User: What stands out at this site is an arginine, set among valines and serines on a protein built largely of strands. The target is the DUF4097 domain-containing protein from Shewanella benthica, perhaps only one domain of it. The binder is a helical minibinder of 63 residues.
Target sequence: MGDISINTVSGDIKAVNLTDKVLIHTISGDIVSDRLKGNIKLDTVSGAIEDQNSEGEISYKSVSGKLNANSRATKVSIEQVSGDVKVTLQKVDKLQVRSVSGDIVLSLSALESVANLESVSGDIKLELPLLINARFSLNGGPGGKIYNRYSDDKPTKEKYSPTSYLKFQTGSPTSDIKINTISGDIELTKRI
Starting binder sequence: MSREELERIGEEFYRAAKGMGYKKMLELFFSIIDKMMEEEPEYAEELAEILKRKLFKLIKENN

A model of the two together, with the target as the first chain:
Amino acid sequence: MGDISINTVSGDIKAVNLTDKVLIHTISGDIVSDRLKGNIKLDTVSGAIEDQNSEGEISYKSVSGKLNANSRATKVSIEQVSGDVKVTLQKVDKLQVRSVSGDIVLSLSALESVANLESVSGDIKLELPLLINARFSLNGGPGGKIYNRYSDDKPTKEKYSPTSYLKFQTGSPTSDIKINTISGDIELTKRI
Amino acid sequence: MSREELERIGEEFYRAAKGMGYKKMLELFFSIIDKMMEEEPEYAEELAEILKRKLFKLIKENN
Repeated sequence: MGDISINTVSGDIKAVNLTDKVLIHTISGDIVSDRLKGNIKLDTVSGAIEDQNSEGEISYKSVSGKLNANSRATKVSIEQVSGDVKVTLQKVDKLQVRSVSGDIVLSLSALESVANLESVSGDIKLELPLLINARFSLNGGPGGKIYNRYSDDKPTKEKYSPTSYLKFQTGSPTSDIKINTISGDIELTKRI
Repeated sequence: MSREELERIGEEFYRAAKGMGYKKMLELFFSIIDKMMEEEPEYAEELAEILKRKLFKLIKENN
């Protein structure tokens, strides 16, 4: 049981089967990880992050690298400035996503408490299971359009503002899904 | 808000973040964006672009 902290400038990092507290930070190297379990933080400035089969609680942070992940973590935090994000999750308790200009594609198979996704100009696509018990609150801001391919509910445009929003609920809602953009488009769709 | 005011916020971020570690730098970066999205959302995209340019400048200077 030991905390692991790796800081590098330009070397690629491969991390496999680490547990407990794992902190990996690099400036320009790629992070490739598999089967990390516990409290995990993967940070890069310009390198890519490729994470597979992680469990527990995970935080991904990047400035310009792409993030690609398939995780079983139940608490997930993502912060991205300009790189694209594609993350597939399973049963999630809490999800927090922030992007500035990178596009986000995020898929989950169950949500227990809350998903909060925010972007300035990047598009957000959220893929959800056929059956979910959630309250939805989506705001496309002054410039973003909302595409609901998940249900028959249609977005509303405010009378004296360019802002588009969509609120609805499914099933017996026990979780909250919030998505906010300023100019990025929002798409809800089904996970197949 | 004017473009000059937004550029001033960007310059203040740059000066305050100079010498910070990357974690604190990003915390400040997002805190400014979050405040703008809440208080003046119509200017948030323009400010975010200015802050991104300053952030990348800081990253280059630290490499």
How does the starting design meet that arginine?

Advisor: The arginine is the target's R98. The binder's D34, on helix 2, forms a salt bridge with it, although D34 also lies close to the target's E118, which has the same charge. The binder's F30 packs against R98 too, and against the target's E79, V81 and V100. Around this centre, helices 2 and 3 cover more of the target's valines. All of this is computed: the structures are models, and every effect on binding is read from how a structure prediction model scores the interface, not from an experiment.

User: Step 1 makes three mutations in the starting design, which is the first reference: F to L at position 29, A to V at position 44 and L to Y at position 55. In terms of binding, is this variant an improvement or a regression?

Advisor: A regression, by prediction, so the reference stays as it is. There, F29 on helix 2 packs against the target's V81 and V100. On helix 3, A44 packs against I182, and L55 only grazes V63 and V81. The model finds no placement of the variant that it trusts, so there are no new contacts to compare. Y is bulkier and more polar than L, which may suit the valines near position 55 poorly, but the three mutations can't be separated.

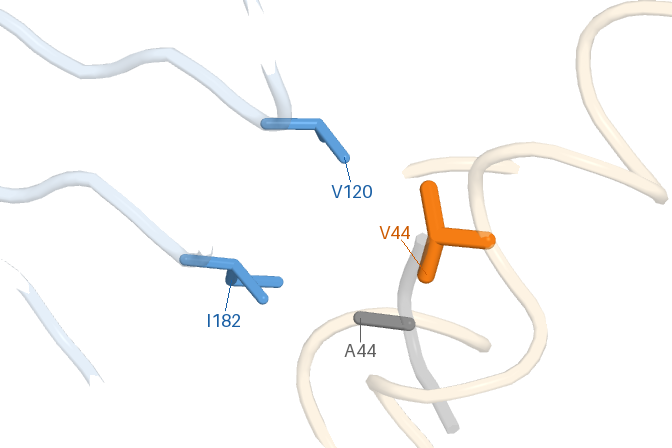
A to V at position 44, with the old side chain in gray, the new one in orange and the target's V120 and I182 in blue. The close-ups each come from a single predicted structure, whose polar contacts are dashed; the text goes by what most predictions agree on, which may be fewer bonds.

User: Step 2 pairs F to M at position 30 with F to N at position 56. Is the variant likely to gain or lose affinity for the target?

Advisor: It is predicted to lose affinity, and the reference is kept. On helix 2, M30 still packs against the target's R98 and V100 but gives up E79 and V81. On helix 3, F56 packed against V63 and S64, while N56 holds nothing steadily. The whole pose shifts: L26 and I59 both lose V63, and A48 loses V120. A likely factor is that N, small and polar, can't replace an aromatic ring against a valine.

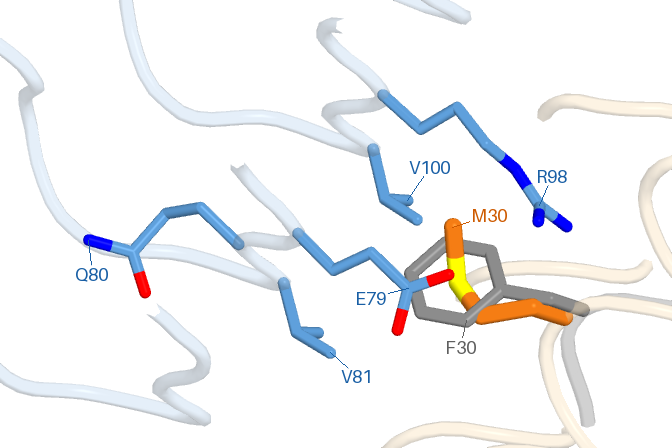
F to M at position 30, with the target's E79, Q80, V81, R98 and V100.

User: Step 3 changes two positions on helix 2: Y to L at position 22 and M to R at position 37. Is binding to the target enhanced?

Advisor: Yes, the prediction is enhanced binding, and both mutations are carried forward. Y22 packed against the target's I27 and V45; L22 packs against H25 instead. M37 packed against I182; R37 keeps that contact, and its side chain adds a hydrogen bond to the backbone of S119. Nearby, L26 trades V63 for K61, and F30 loses V81. R can form a hydrogen bond that M can't, which may explain part of the gain, though L22 could also contribute.

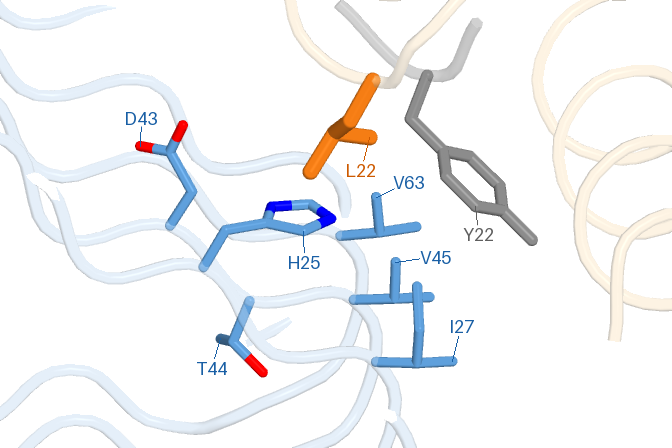
Y to L at position 22, with the target's H25, I27, D43, T44, V45 and V63.

User: Step 4 adds F to Y at position 13, on helix 1, and A to L at position 44, on helix 3. Does the pair help or hurt?

Advisor: It helps, according to the model, and both mutations join the reference. Position 13 has no steady contact with the target before or after. A44 by now only brushes I182, whereas L44 packs against both V120 and I182. R37 loses its packing on I182 but keeps its hydrogen bond. The contacts point to L44, whose larger nonpolar side chain probably covers more of the target, but they can't rule out a share for Y13.

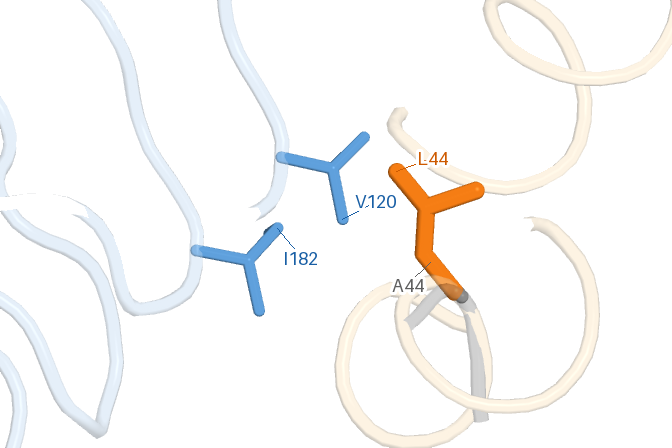
A to L at position 44, with the target's V120 and I182.

User: Step 5 makes three mutations: L to Y at position 22, R to K at position 37 and I to V at position 59. Do they leave binding intact?

Advisor: No, they are predicted to impair it badly, and the reference stands. L22 packed against the target's H25 and V45; Y22 lands on V9. R37 gives up its hydrogen bond to S119's backbone, and K37 forms a salt bridge with E79 and packs against R98. On helix 3, I59 packed against V45 and V63, while V59 only skims V9 and I27. The binder now sits differently on the target, so new contacts such as the salt bridge come with a different and poorer arrangement. V is smaller than I and may simply cover less.

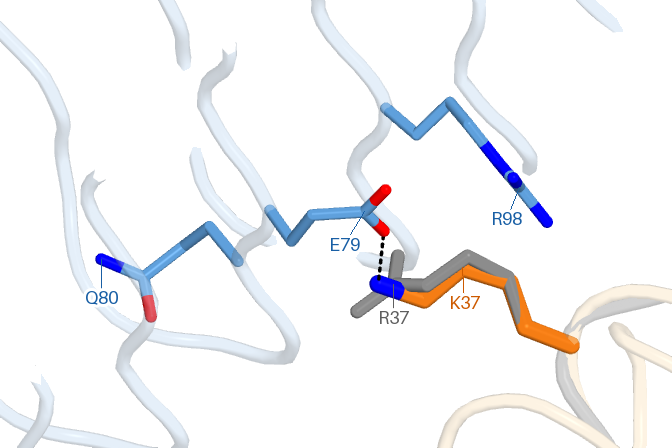
R to K at position 37, with the old binder laid onto the new pose and the target's E79, Q80 and R98.

User: Step 6 changes helix 3 twice: A to L at position 48 and K to R at position 52. Does that favour binding or disfavour it?

Advisor: It disfavours it strongly in the prediction, so nothing is carried forward. In the reference, A48 packs against the target's V120. K52 packs against V81 and V100 and hydrogen bonds to S101. The variant gets no dependable pose, so what replaces those contacts is unknown. L is larger than A and may crowd the spot beside V120. K to R keeps the positive charge, yet its part in the loss can't be judged.

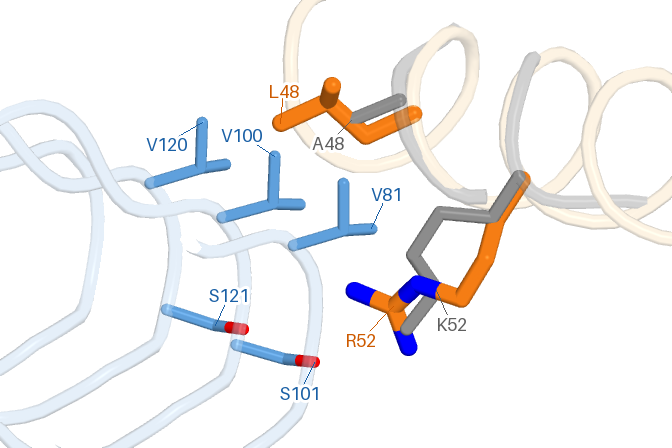
K to R at position 52 and A to L at position 48, with the variant laid onto the earlier design's pose and the target's V81, V100, S101, V120 and S121.

User: Step 7 combines F to I at position 30, R to N at position 37 and L to I at position 44. An improvement or a regression over the reference?

Advisor: A large regression, as modelled, and the reference holds. It stands to lose F30's packing on the target's E79, V81, R98 and V100, R37's hydrogen bond to the backbone of S119, and L44's packing on V120 and I182. The model can't place the variant with confidence, so the fate of each contact is open. I lacks F's aromatic ring, which may matter at position 30, but any of the three could be to blame.

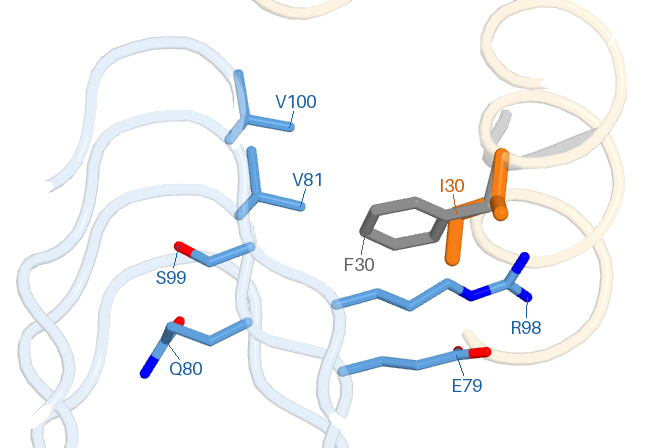
F to I at position 30, with the variant laid onto the earlier design's pose and the target's E79, Q80, V81, R98, S99 and V100.

User: Step 8 stays on helix 2: F to W at position 29, F to D at position 30 and R to Y at position 37. Is affinity likely to be gained or lost?

Advisor: Lost, and by a wide margin, the model predicts; the reference is unchanged. F29 packs against the target's V81 and V100, F30 touches both of those plus E79 and R98, and R37 holds the backbone of S119. Again no pose is reliable enough to show what follows. D at position 30 would put a negative charge near E79 and remove a nonpolar ring from the valines, a plausible cause among three candidates.

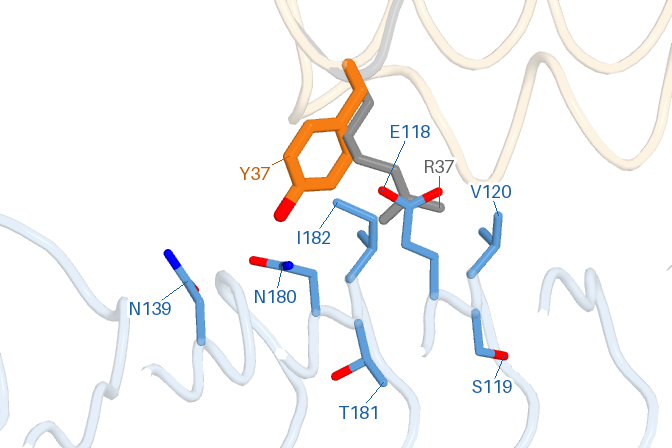
R to Y at position 37, with the variant laid onto the earlier design's pose and the target's E118, S119, V120, N139, N180, T181 and I182.

User: Step 9 tries F to L at position 29 again, now with L to I at position 55 and F to Y at position 56. Is binding enhanced?

Advisor: Yes, enhanced in the prediction, and all three mutations are carried forward. L29 merely grazes the target's V81, where F29 packed against V81 and V100. L55 packed against V63, but I55 has no steady contact. Y56 keeps V63, drops S64 and gains a hydrogen bond to S82. Elsewhere, F30 gains S99 and L22 loses V45. Y keeps the aromatic ring and adds a hydroxyl, which may account for the gain at position 56. Since L29 is part of a better design here, it can't be assumed to have caused the loss in step 1.

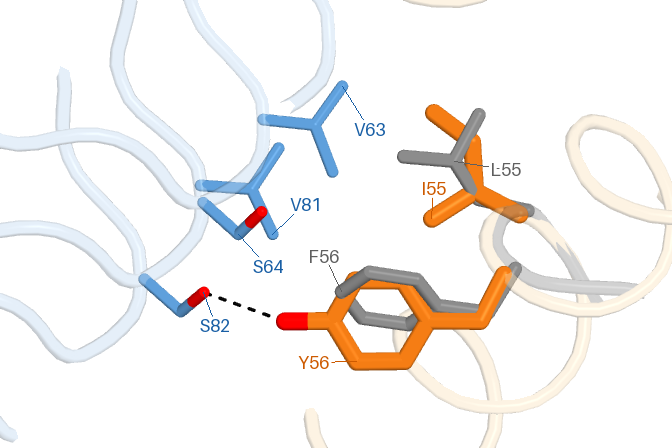
F to Y at position 56 and L to I at position 55, with the target's V63, S64, V81 and S82.

User: Step 10 returns to the arginine, with D to W at position 34 and R to Q at position 37. Does this help or hurt?

Advisor: It hurts, with a large predicted loss, and the reference remains. D34 had the salt bridge with the target's R98; W34 packs against K61 and S62 instead. R37 loses its hydrogen bond to S119's backbone, and Q37 makes only glancing contact with E79, Q80, V81 and R98. The binder also takes up a different pose. W has no charge to pair with R98, a probable part of the problem, though Q37 changed at the same time.

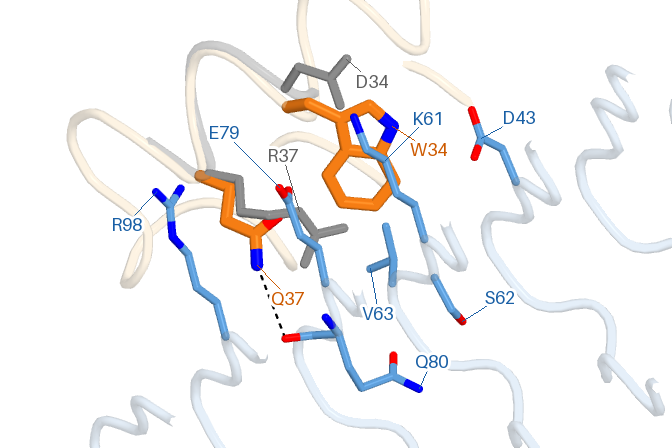
R to Q at position 37 and D to W at position 34, with the old binder laid onto the new pose and the target's D43, K61, S62, V63, E79, Q80 and R98.

User: Step 11 pairs F to L at position 30 with A to R at position 48. Does it leave binding intact?

Advisor: No, binding is expected to be badly impaired, so the reference is kept. There, F30 packs against the target's E79, R98, S99 and V100, and its backbone hydrogen bonds to R98. A48 packs against V120. The variant has no pose worth reading. R is long and charged where a small A meets a valine, which may be part of the trouble, but the loss of F30's ring is just as possible.

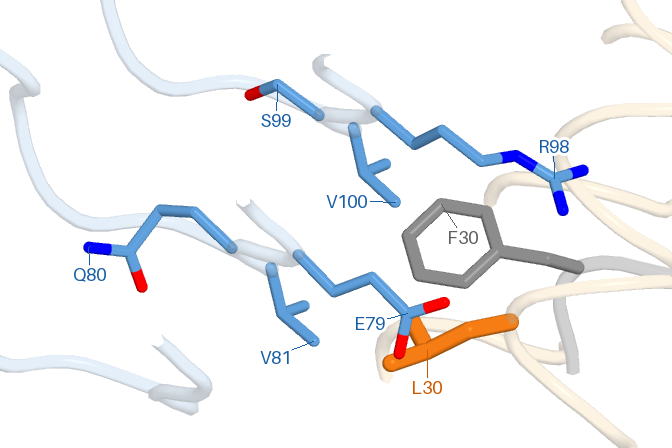
F to L at position 30, with the variant laid onto the earlier design's pose and the target's E79, Q80, V81, R98, S99 and V100.

User: Step 12 stays on helix 3, with A to P at position 48 and I to L at position 59. Is binding favoured or disfavoured?

Advisor: Strongly disfavoured, the model suggests, and neither mutation is kept. A48 packs against the target's V120, and I59 against V45 and V63. What becomes of them is unclear, because the predicted placement is too uncertain. P tends to disrupt helices, so it is a natural suspect, but L59 isn't cleared.

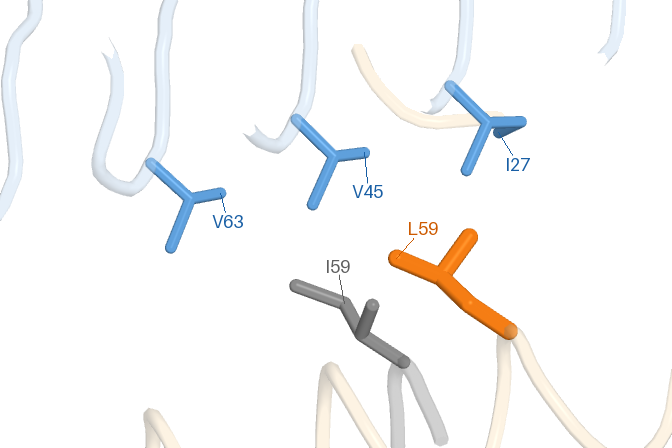
I to L at position 59, with the target's I27, V45 and V63.

User: Step 13 makes R to K at position 37, Y to K at position 56 and N to Q at position 63, in the loop at the end of the chain. Improvement or regression?

Advisor: A marked regression in the prediction; the reference stands. K37 only skims the target's E118 and loses the hydrogen bond to S119's backbone. K56 keeps its hydrogen bond to S82 but not the packing on V63. Q63 packs against I27, which N63 barely reached, and L22 gains T44 and V45, yet these additions don't rescue the design. F30's backbone also loses its hydrogen bond to R98. K has no aromatic ring to set against V63, a likely weakness at position 56.

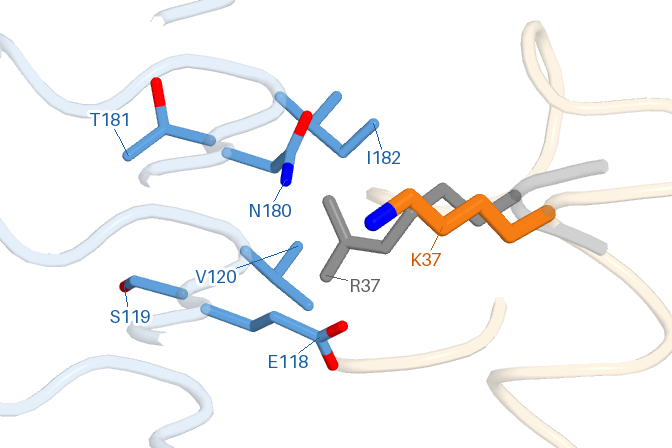
R to K at position 37, with the target's E118, S119, V120, N180, T181 and I182.

User: Step 14 makes M to K at position 20, in a loop, M to T at position 25, on helix 2, and E to L at position 42, on helix 3. Is affinity likely to rise or fall?

Advisor: Likely to rise, by prediction, and all three mutations enter the reference. Positions 20 and 25 have no steady contact with the target before or after. E42 had none either, but L42 packs against P142. F30's backbone hydrogen bond to R98 is absent here, so the gain comes despite that loss. A nonpolar L suits a proline better than a charged E does, which makes L42 the likeliest contributor, though not a proven one.

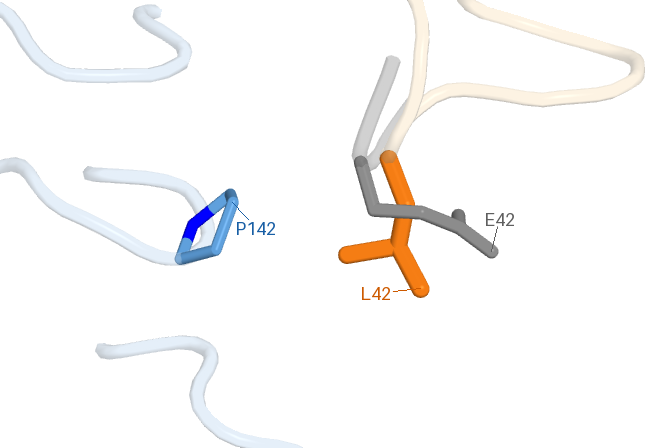
E to L at position 42, with the target's P142.

User: Step 15 makes L to K at position 22, L to I at position 44 and E to R at position 45. Is binding enhanced?

Advisor: No, it is predicted to be greatly diminished, and the reference doesn't change. In it, L22 packs against the target's H25, L44 against V120 and I182, and E45 against V120 with a hydrogen bond to S183. The model offers no firm pose for the variant. E to R reverses the charge beside S183, which may upset that contact, but all three positions touch the target and any could be responsible.

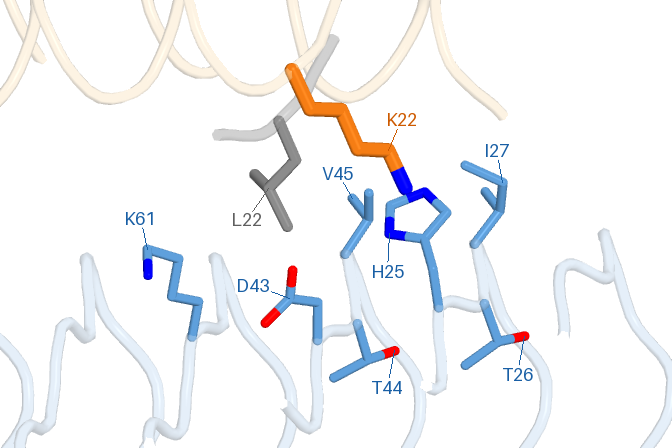
L to K at position 22, with the variant laid onto the earlier design's pose and the target's H25, T26, I27, D43, T44, V45 and K61.

User: Which design is the overall best, then?

Advisor: The one from step 14. It combines the mutations kept in steps 3, 4, 9 and 14, and it is predicted to bind far better than the starting design, with a confidently modelled interface.
Final binder sequence: MSREELERIGEEYYRAAKGKGLKKTLELLFSIIDKMREEEPLYLEELAEILKRKIYKLIKENN

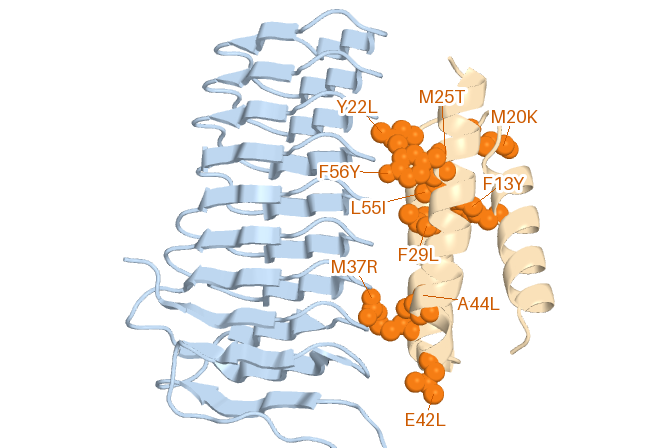
The whole final complex, with the target in pale blue, the binder in pale orange and the side chains that differ from the start as orange spheres.

User: What does this target want from a binder?

Advisor: The predictions favor an acid at position 34 to pair with the target's R98, and F at position 30 beside it: M, I, D and L there all appear in losing steps. They favor R at position 37, which reaches the backbone of S119; K, N, Y and Q all came with losses. On helix 3, L at position 44 suits V120 and I182, small A at position 48 suits V120, Y at position 56 suits V63 and S82, and I at position 59 suits V45 and V63. L at position 22 against H25 and L at position 42 against P142 also belong to the best design, as do K52 and E45, each changed only once, with a loss. What to avoid is bulk, charge or P at position 48, a side chain without a ring at position 56, and loss of the acid at position 34. Every step changed several residues at once, so these are patterns, not isolated effects, and whether any of these designs really binds is unknown.